Interviewer: A methionine stands out on this bacterial metal-sensitive transcriptional regulator, touched by two helices of our 91-residue starting minibinder.

The target is: MAAGRTATTARRSSVAGHHRHSHHSPEVKQALEKRLNRIEGQVRGVRGLIDKDTYCDDVLNQIASIQAALSGVATLLLENHVQTCVAERLQAGDSAVIPELMKTVNRLMK

The starting binder is: SKQKDLDALDTLLEEFKDDPEAFADLKRIVEMVKSGKASPQEVKAELDAANEKYKKNPRHKIEIWLMMAVVQQHFGPENVHFEFHFDLNAN

Predicted starting complex, target first:
């Protein structure tokens, strides 16, 4: 192979290292996936209720159940994120993670 | 290292500015940490009490939980330990 071609220069356009990713245990990931699969079924159920012209209050109660289930997913995800990625950044002195996280939290709680 | 922890506590305290009661409560705790005169156990007791007091405010629970994480890091987990649990729907 020609030594004059530096792979690092040609490969610096890769963006794979610029996107952050989560550090979930397999157990947390499996719990999240199971909850989301159940929510998918609940959403499909609501669509069916609408197709049948189900009384709107009954459909709205099912939507409220889905919202509660999504809040449970958000809680589990947030707990793991703070205990892993956020804690790691705080230990590294990166306190900018605080306002970043609170911006996300505020969006979740509107 | 330890100054970074104190800076993080100041950053966290600013998140309470719109709630004067919570700001005063958490400012007192931050001052306990900064003064160096309170033991880790005394600080833990105060943060546990604040966590209970504000348990129905989901935003404050998260902010207090972050403060607990910084305090645990500051003193060392062998000297103070917090259990990190919260529920966004606890209102």
């Amino acid at each position: 192979m020609a030594a004059g071609r530096t792979a690092t220069t040609a490969r610096r356009s890769s963006v794979a290292g610029h996107h952050r990713h989560s550090h979930h245990s397999p157990e947390v990931k499996q719990a999240l996936e199971k909850r989301l699969n159940r929510i998918e079924g609940q959403v499909r159920g609501v669509r069916g209720l609408i197709d049948k012209d189900t009384y709107c209050d009954d459909v709205l109660n099912q939507i409220a159940s889905i919202q509660a289930a999504l809040s449970g997913v958000a809680t589990l995800l947030l707990e793991n994120h703070v205990q892993t990625c956020v804690a790691e950044r705080l230990q590294a002195g990166d306190s900018a993670v605080i306002p970043e996280l609170m911006k996300t939290v505020n969006r979740l709680m509107k | 290292s330890k100054q970074k922890d104190l800076d993080a506590l100041d950053t966290l305290l600013e998140e309470f500015k719109d709630d004067p009661e919570a700001f005063a409560d958490l400012k007192r705790i931050v001052e306990m940490v900064k003064s160096g005169k309170a033991s880790p156990q005394e600080v833990k007791a105060e943060l546990d009490a604040a966590n209970e007091k504000y348990k129905k405010n989901p935003r404050h629970k998260i902010e207090i939980w972050l403060m607990m994480a910084v305090v645990q890091q500051h003193f060392g987990p062998e000297n103070v330990h917090f259990e990190f649990h919260f529920d966004l729907n606890a209102n």

Designer: Every structure and binding outcome here is computed, not measured.

Interviewer: The start is the current lead. Which way, if any, would T11M+I62Y move binding?

Designer: Downward, in the prediction. Binder Thr11, in helix 1, rests on target Ile98, and binder Ile62, in helix 4, on target Leu78 and Val105. The candidate cannot be placed reliably. Larger side chains may crowd the interface, but neither change can be blamed alone.

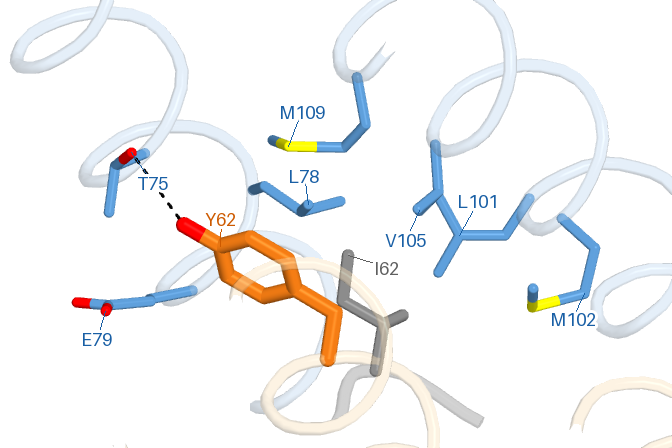
I62Y near target Leu78 and Val105, with the old side chain gray, the new one orange and target residues blue. In every panel, a dashed line is a polar contact in that particular model; a bond that most other predictions lack is treated as absent in the text.

Interviewer: Suppose E15K were present. Would this be a poorer binder?

Designer: Yes, it is predicted to be poorer. Binder Glu15 lies against that methionine, target Met102. Lysine reverses the charge and leaves the pose uncertain, though the original contact doesn't explain a charge preference.

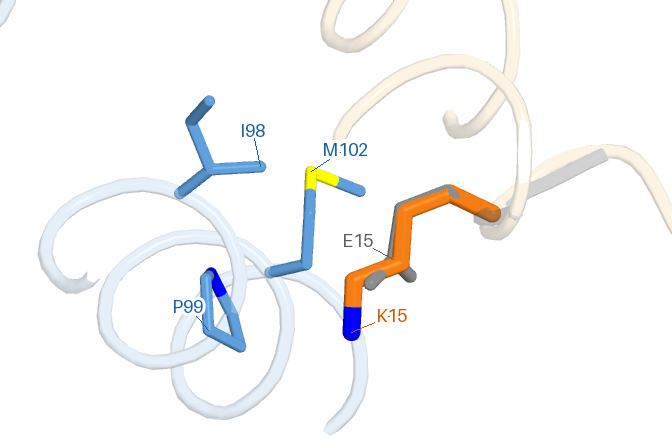
E15K laid onto the earlier pose, near target Ile98, Pro99 and Met102.

Interviewer: Does F84M+L88S damage binding?

Designer: It doesn't; predicted binding is stable, and the current lead stays. In the binder's loop, Met84 preserves the packing and backbone hydrogen bond with target Gln83. Binder Ser88 gives up leucine's hold on target Ala74 and Thr75, but binder Phe86 gains target Val28 and Leu76, perhaps compensating.

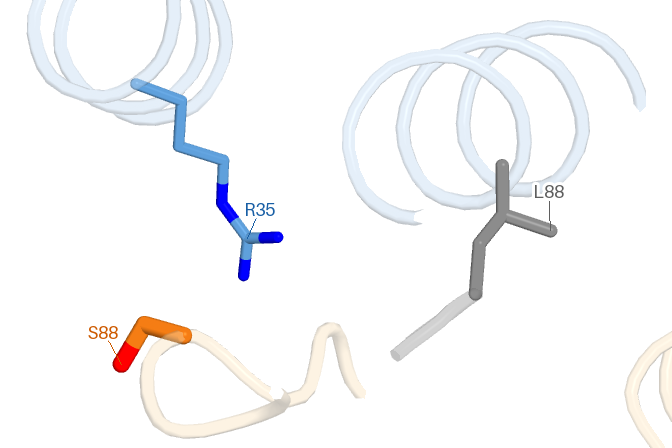
L88S near target Arg35, with the old binder laid onto the new pose.

Interviewer: Could L66R boost affinity?

Designer: No, predicted binding falls sharply. Binder Leu66, in helix 4, sits against target Leu101. With arginine, no dependable pose emerges, plausibly because burying a charge on a hydrophobic surface is costly.

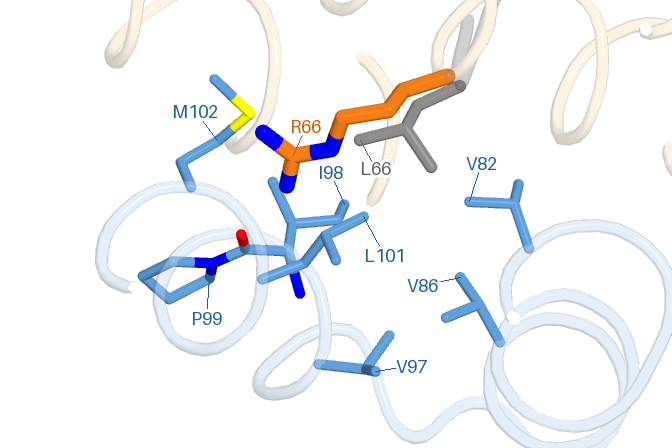
L66R laid onto the earlier pose, near target Val82, Ile98 and Leu101.

Interviewer: Consider E63D. Does it raise, lower or preserve binding?

Designer: It preserves modelled binding and isn't kept. The shorter aspartate loses target Met102, while the pose shifts and binder Thr11 picks up that methionine. The glutamate's contact seems replaceable.

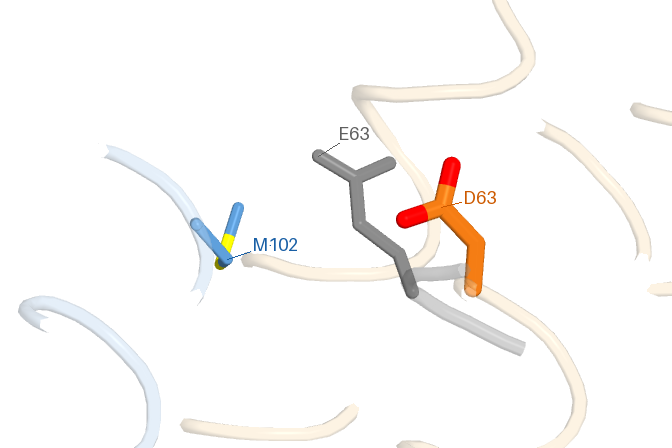
E63D beside target Met102.

Interviewer: Is L88N better or worse than the current lead?

Designer: Neither; predicted binding is about equal. Asparagine loses target Ala74 and Thr75 and only brushes Ala31, Arg35 and Leu76. As with serine, leucine's contacts look dispensable.

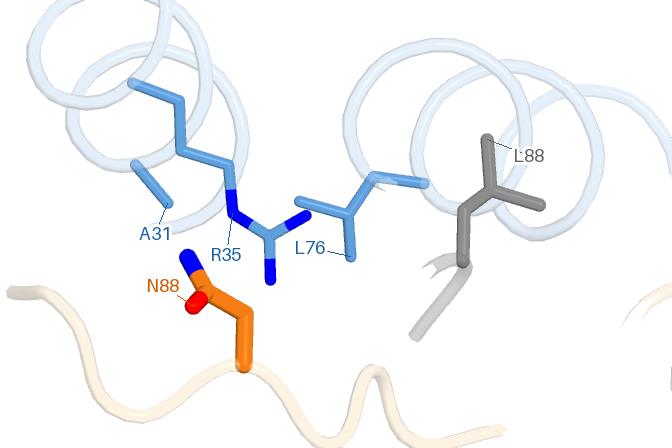
L88N near target Ala31, Arg35 and Leu76, with the old binder laid onto the new pose.

Interviewer: In what direction would W65Y move binding?

Designer: Computed binding stays put. Binder Trp65 covers target Glu79 and Val82, while tyrosine keeps only Glu79. Binder Phe84 now reaches that valine, which may offset the smaller ring.

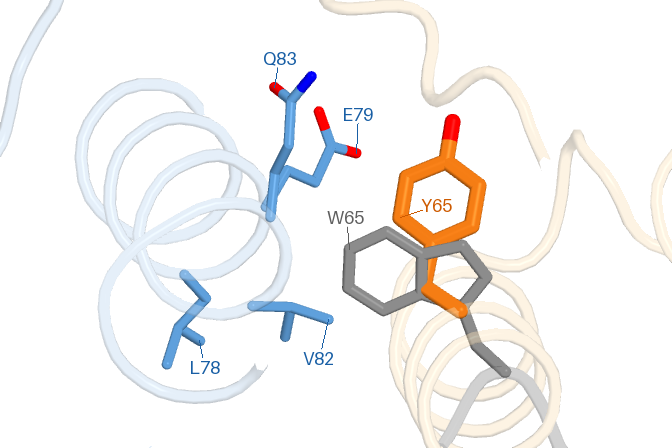
W65Y beside target Glu79 and Val82.

Interviewer: Would F86I make a poorer binder?

Designer: No, a better one by prediction, and it becomes the current lead. Binder Phe86 lies on target Leu78 and Glu79; isoleucine meets Glu79, Asn80 and Gln83. The pose shifts, binder Arg59 hydrogen-bonds to the backbone of target Met109, and binder Leu88 reaches target Glu27 and Ala31. The compact, branched side chain may let the loop settle more favorably.

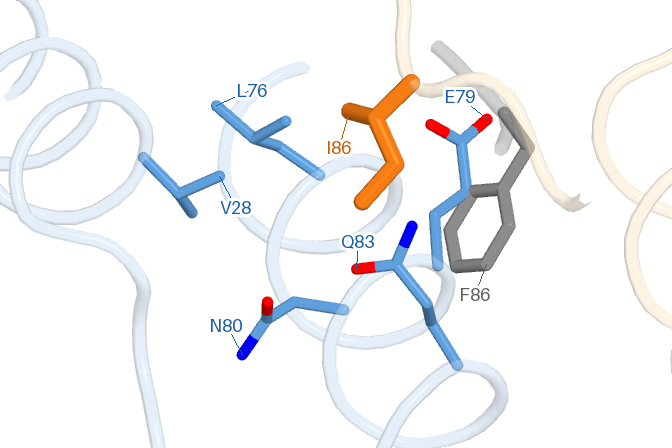
F86I near target Glu79, Asn80 and Gln83, with the old binder laid onto the new pose.

Interviewer: Assess whether K4T damages binding.

Designer: It doesn't; modelled binding holds. Lysine and threonine both merely graze target Ser95, so there seems little to lose. Binder Lys4 stays.

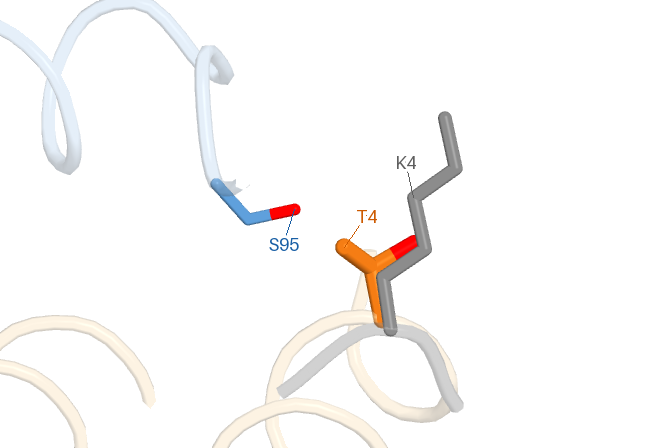
K4T beside target Ser95.

Interviewer: Could L66Y strengthen binding?

Designer: No, it is expected to weaken it greatly. Binder Leu66 nestles among target Val82, Ile98 and Leu101. Tyrosine trades Ile98 for Met102, while binder Arg59, Val70 and Gln73 lose contacts with target Met109, Leu90 and Gln91, respectively. The bulky ring may wedge helix 4 away.

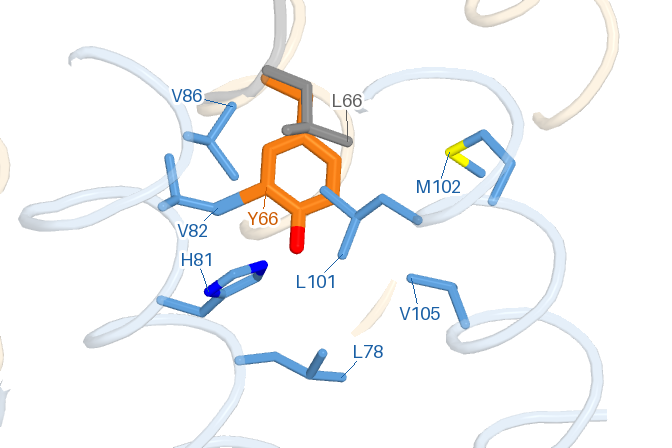
L66Y among target Val82, Leu101 and Met102.

Interviewer: Does I62V+W65N raise, lower or preserve binding?

Designer: It lowers predicted binding. Binder Ile62 presses on target Leu78 and Glu79, and binder Trp65 on target Glu79 and Val82. Both smaller replacements scarcely reach the surface. Lost packing is the likely cause, though their shares can't be separated.

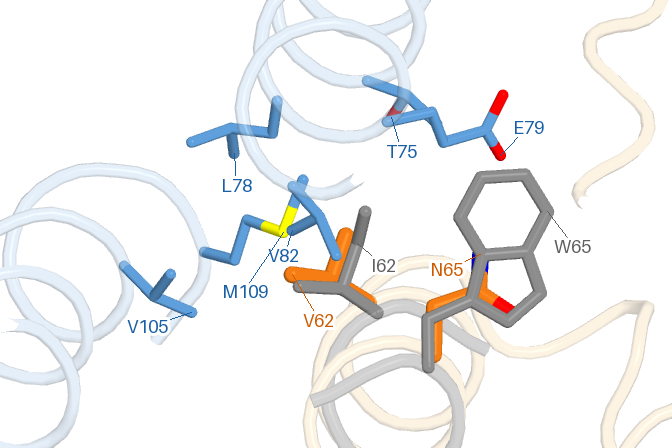
I62V+W65N near target Leu78, Glu79 and Val82.

Interviewer: Does A69L leave binding better or worse?

Designer: Better, as modelled, and this candidate is now the current lead. Binder Ala69 hardly reaches target Leu90, whereas leucine meets both Ala87 and Leu90. It probably fills spare hydrophobic space, although binder Leu66 and Val70 lose some packing.

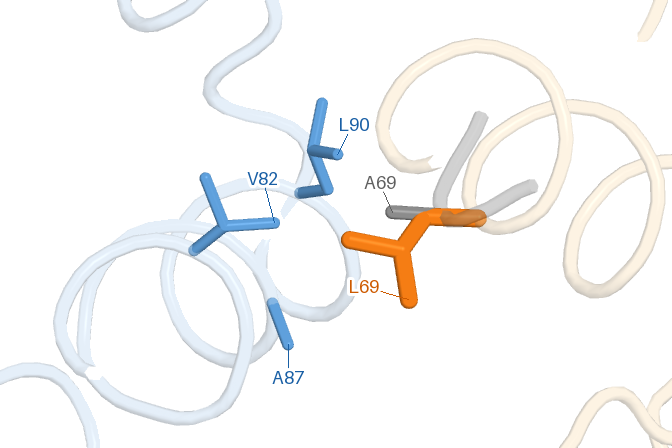
A69L beside target Val82, Ala87 and Leu90.

Interviewer: Which way would L66A move binding?

Designer: Upward in the prediction, so it joins the current lead. Binder Leu66 contacts target Val82 and Leu101, which alanine only skims. However, binder Ala8 and Thr11 gain target Ile98, and binder Leu69 moves from target Leu90 to Val82. Less bulk may let helix 1 approach, consistent with arginine and tyrosine faring badly. The benefit could depend on having Leu69 nearby.

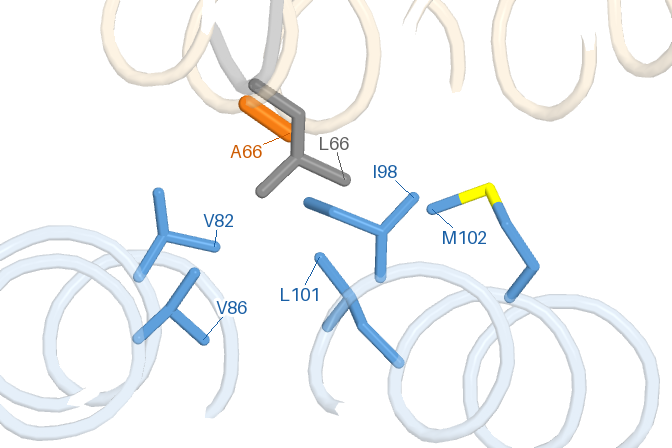
L66A among target Val82, Ile98 and Leu101.

Interviewer: Suppose L12R were present. Would the binder be poorer?

Designer: Yes, much poorer by prediction. Binder Leu12 spans target Ile98 and Met102, but arginine keeps only Ile98. Binder Ala8, Thr11 and Glu15 also lose their packing there, suggesting that the long, charged side chain unsettles helix 1 on this hydrophobic patch.

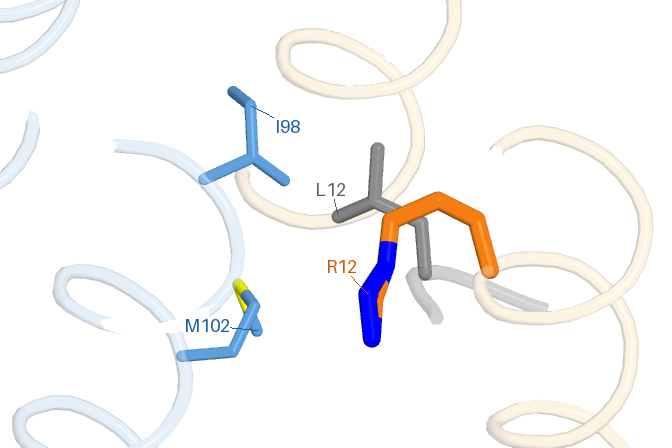
L12R beside target Ile98 and Met102.

Interviewer: Does F84H harm binding?

Designer: It doesn't; computed binding is steady, and the current lead stands. Histidine loses the packing against target Gln83 but retains the backbone hydrogen bond, which needs no particular side chain.

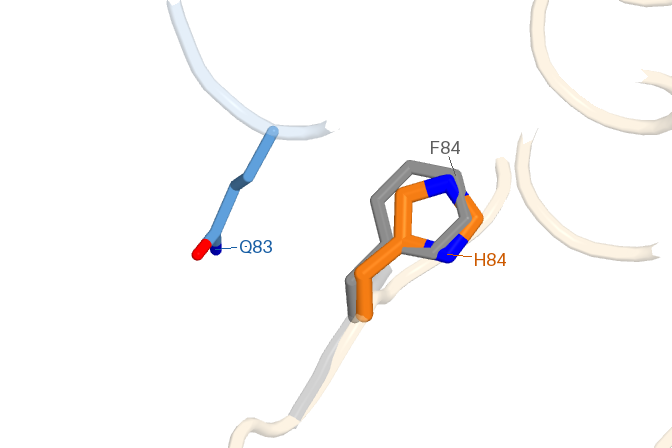
F84H beside target Gln83.

Interviewer: Could D5Y+L12I boost affinity?

Designer: Yes, predicted binding improves, and both changes carry forward. Binder Asp5 has no lasting target contact, while tyrosine lightly touches target Leu90 and Gly93. Binder Ile12 keeps leucine's partners, target Ile98 and Met102. Binder Lys4 now lies against target Gly93 and Ser95, hydrogen-bonding to the glycine's backbone. Helix 1 may sit better, but neither change earns the credit alone.

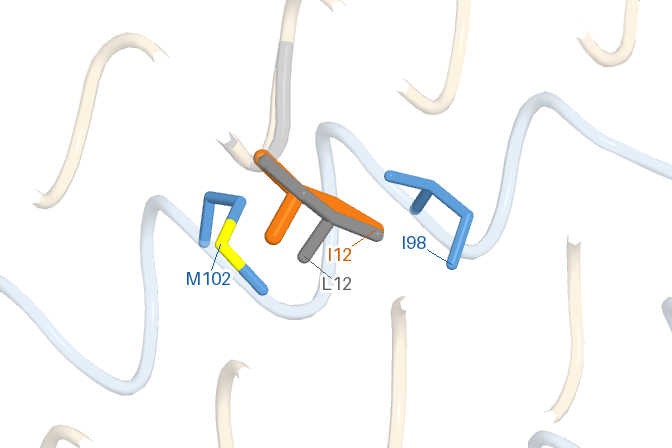
L12I beside target Ile98 and Met102.

Interviewer: Consider L88F. Does binding rise, fall or hold?

Designer: It is predicted to hold, so leucine stays. Both side chains contact target Glu27, Val28 and Ala31, and the backbone hydrogen bond to target Arg35 persists. The ring adds target Leu76 without evident benefit.

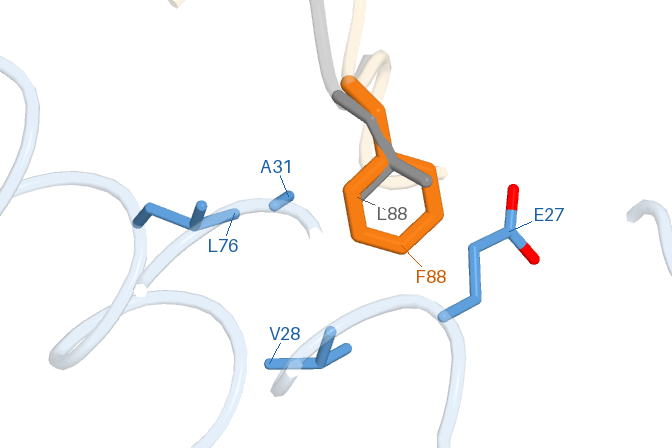
L88F near target Glu27, Val28, Ala31 and Leu76.

Interviewer: Which candidate ranks best overall?

Designer: The one carrying D5Y+L12I+L66A+A69L+F86I. It is predicted to bind far better than the start, with a confidently modelled interface.

Its sequence is: SKQKYLDALDTILEEFKDDPEAFADLKRIVEMVKSGKASPQEVKAELDAANEKYKKNPRHKIEIWAMMLVVQQHFGPENVHFEFHIDLNAN

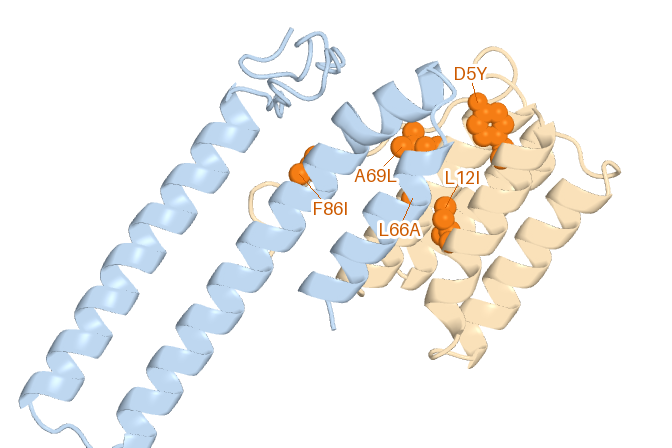
The final complex, with the target pale blue, the binder pale orange and side chains differing from the start as orange spheres.

Interviewer: What does this target want from a binder?

Designer: The predictions favor hydrophobic side chains sized to fit. On binder helix 1, that means isoleucine or leucine at 12 against target Ile98 and Met102, with Glu15 alongside. On helix 4, they favor leucine at 69 against target Val82, Ala87 and Leu90, paired with alanine at 66. Isoleucine at 62 and an aromatic ring at 65 cover the surface around target Glu79.

In the binder's loop, isoleucine is preferred to phenylalanine at 86, while 84 and 88 tolerate varied side chains. The predictions argue against arginine at 12 or 66, tyrosine at 66, lysine at 15, enlarging 11 and 62 together, and shrinking 62 and 65 together.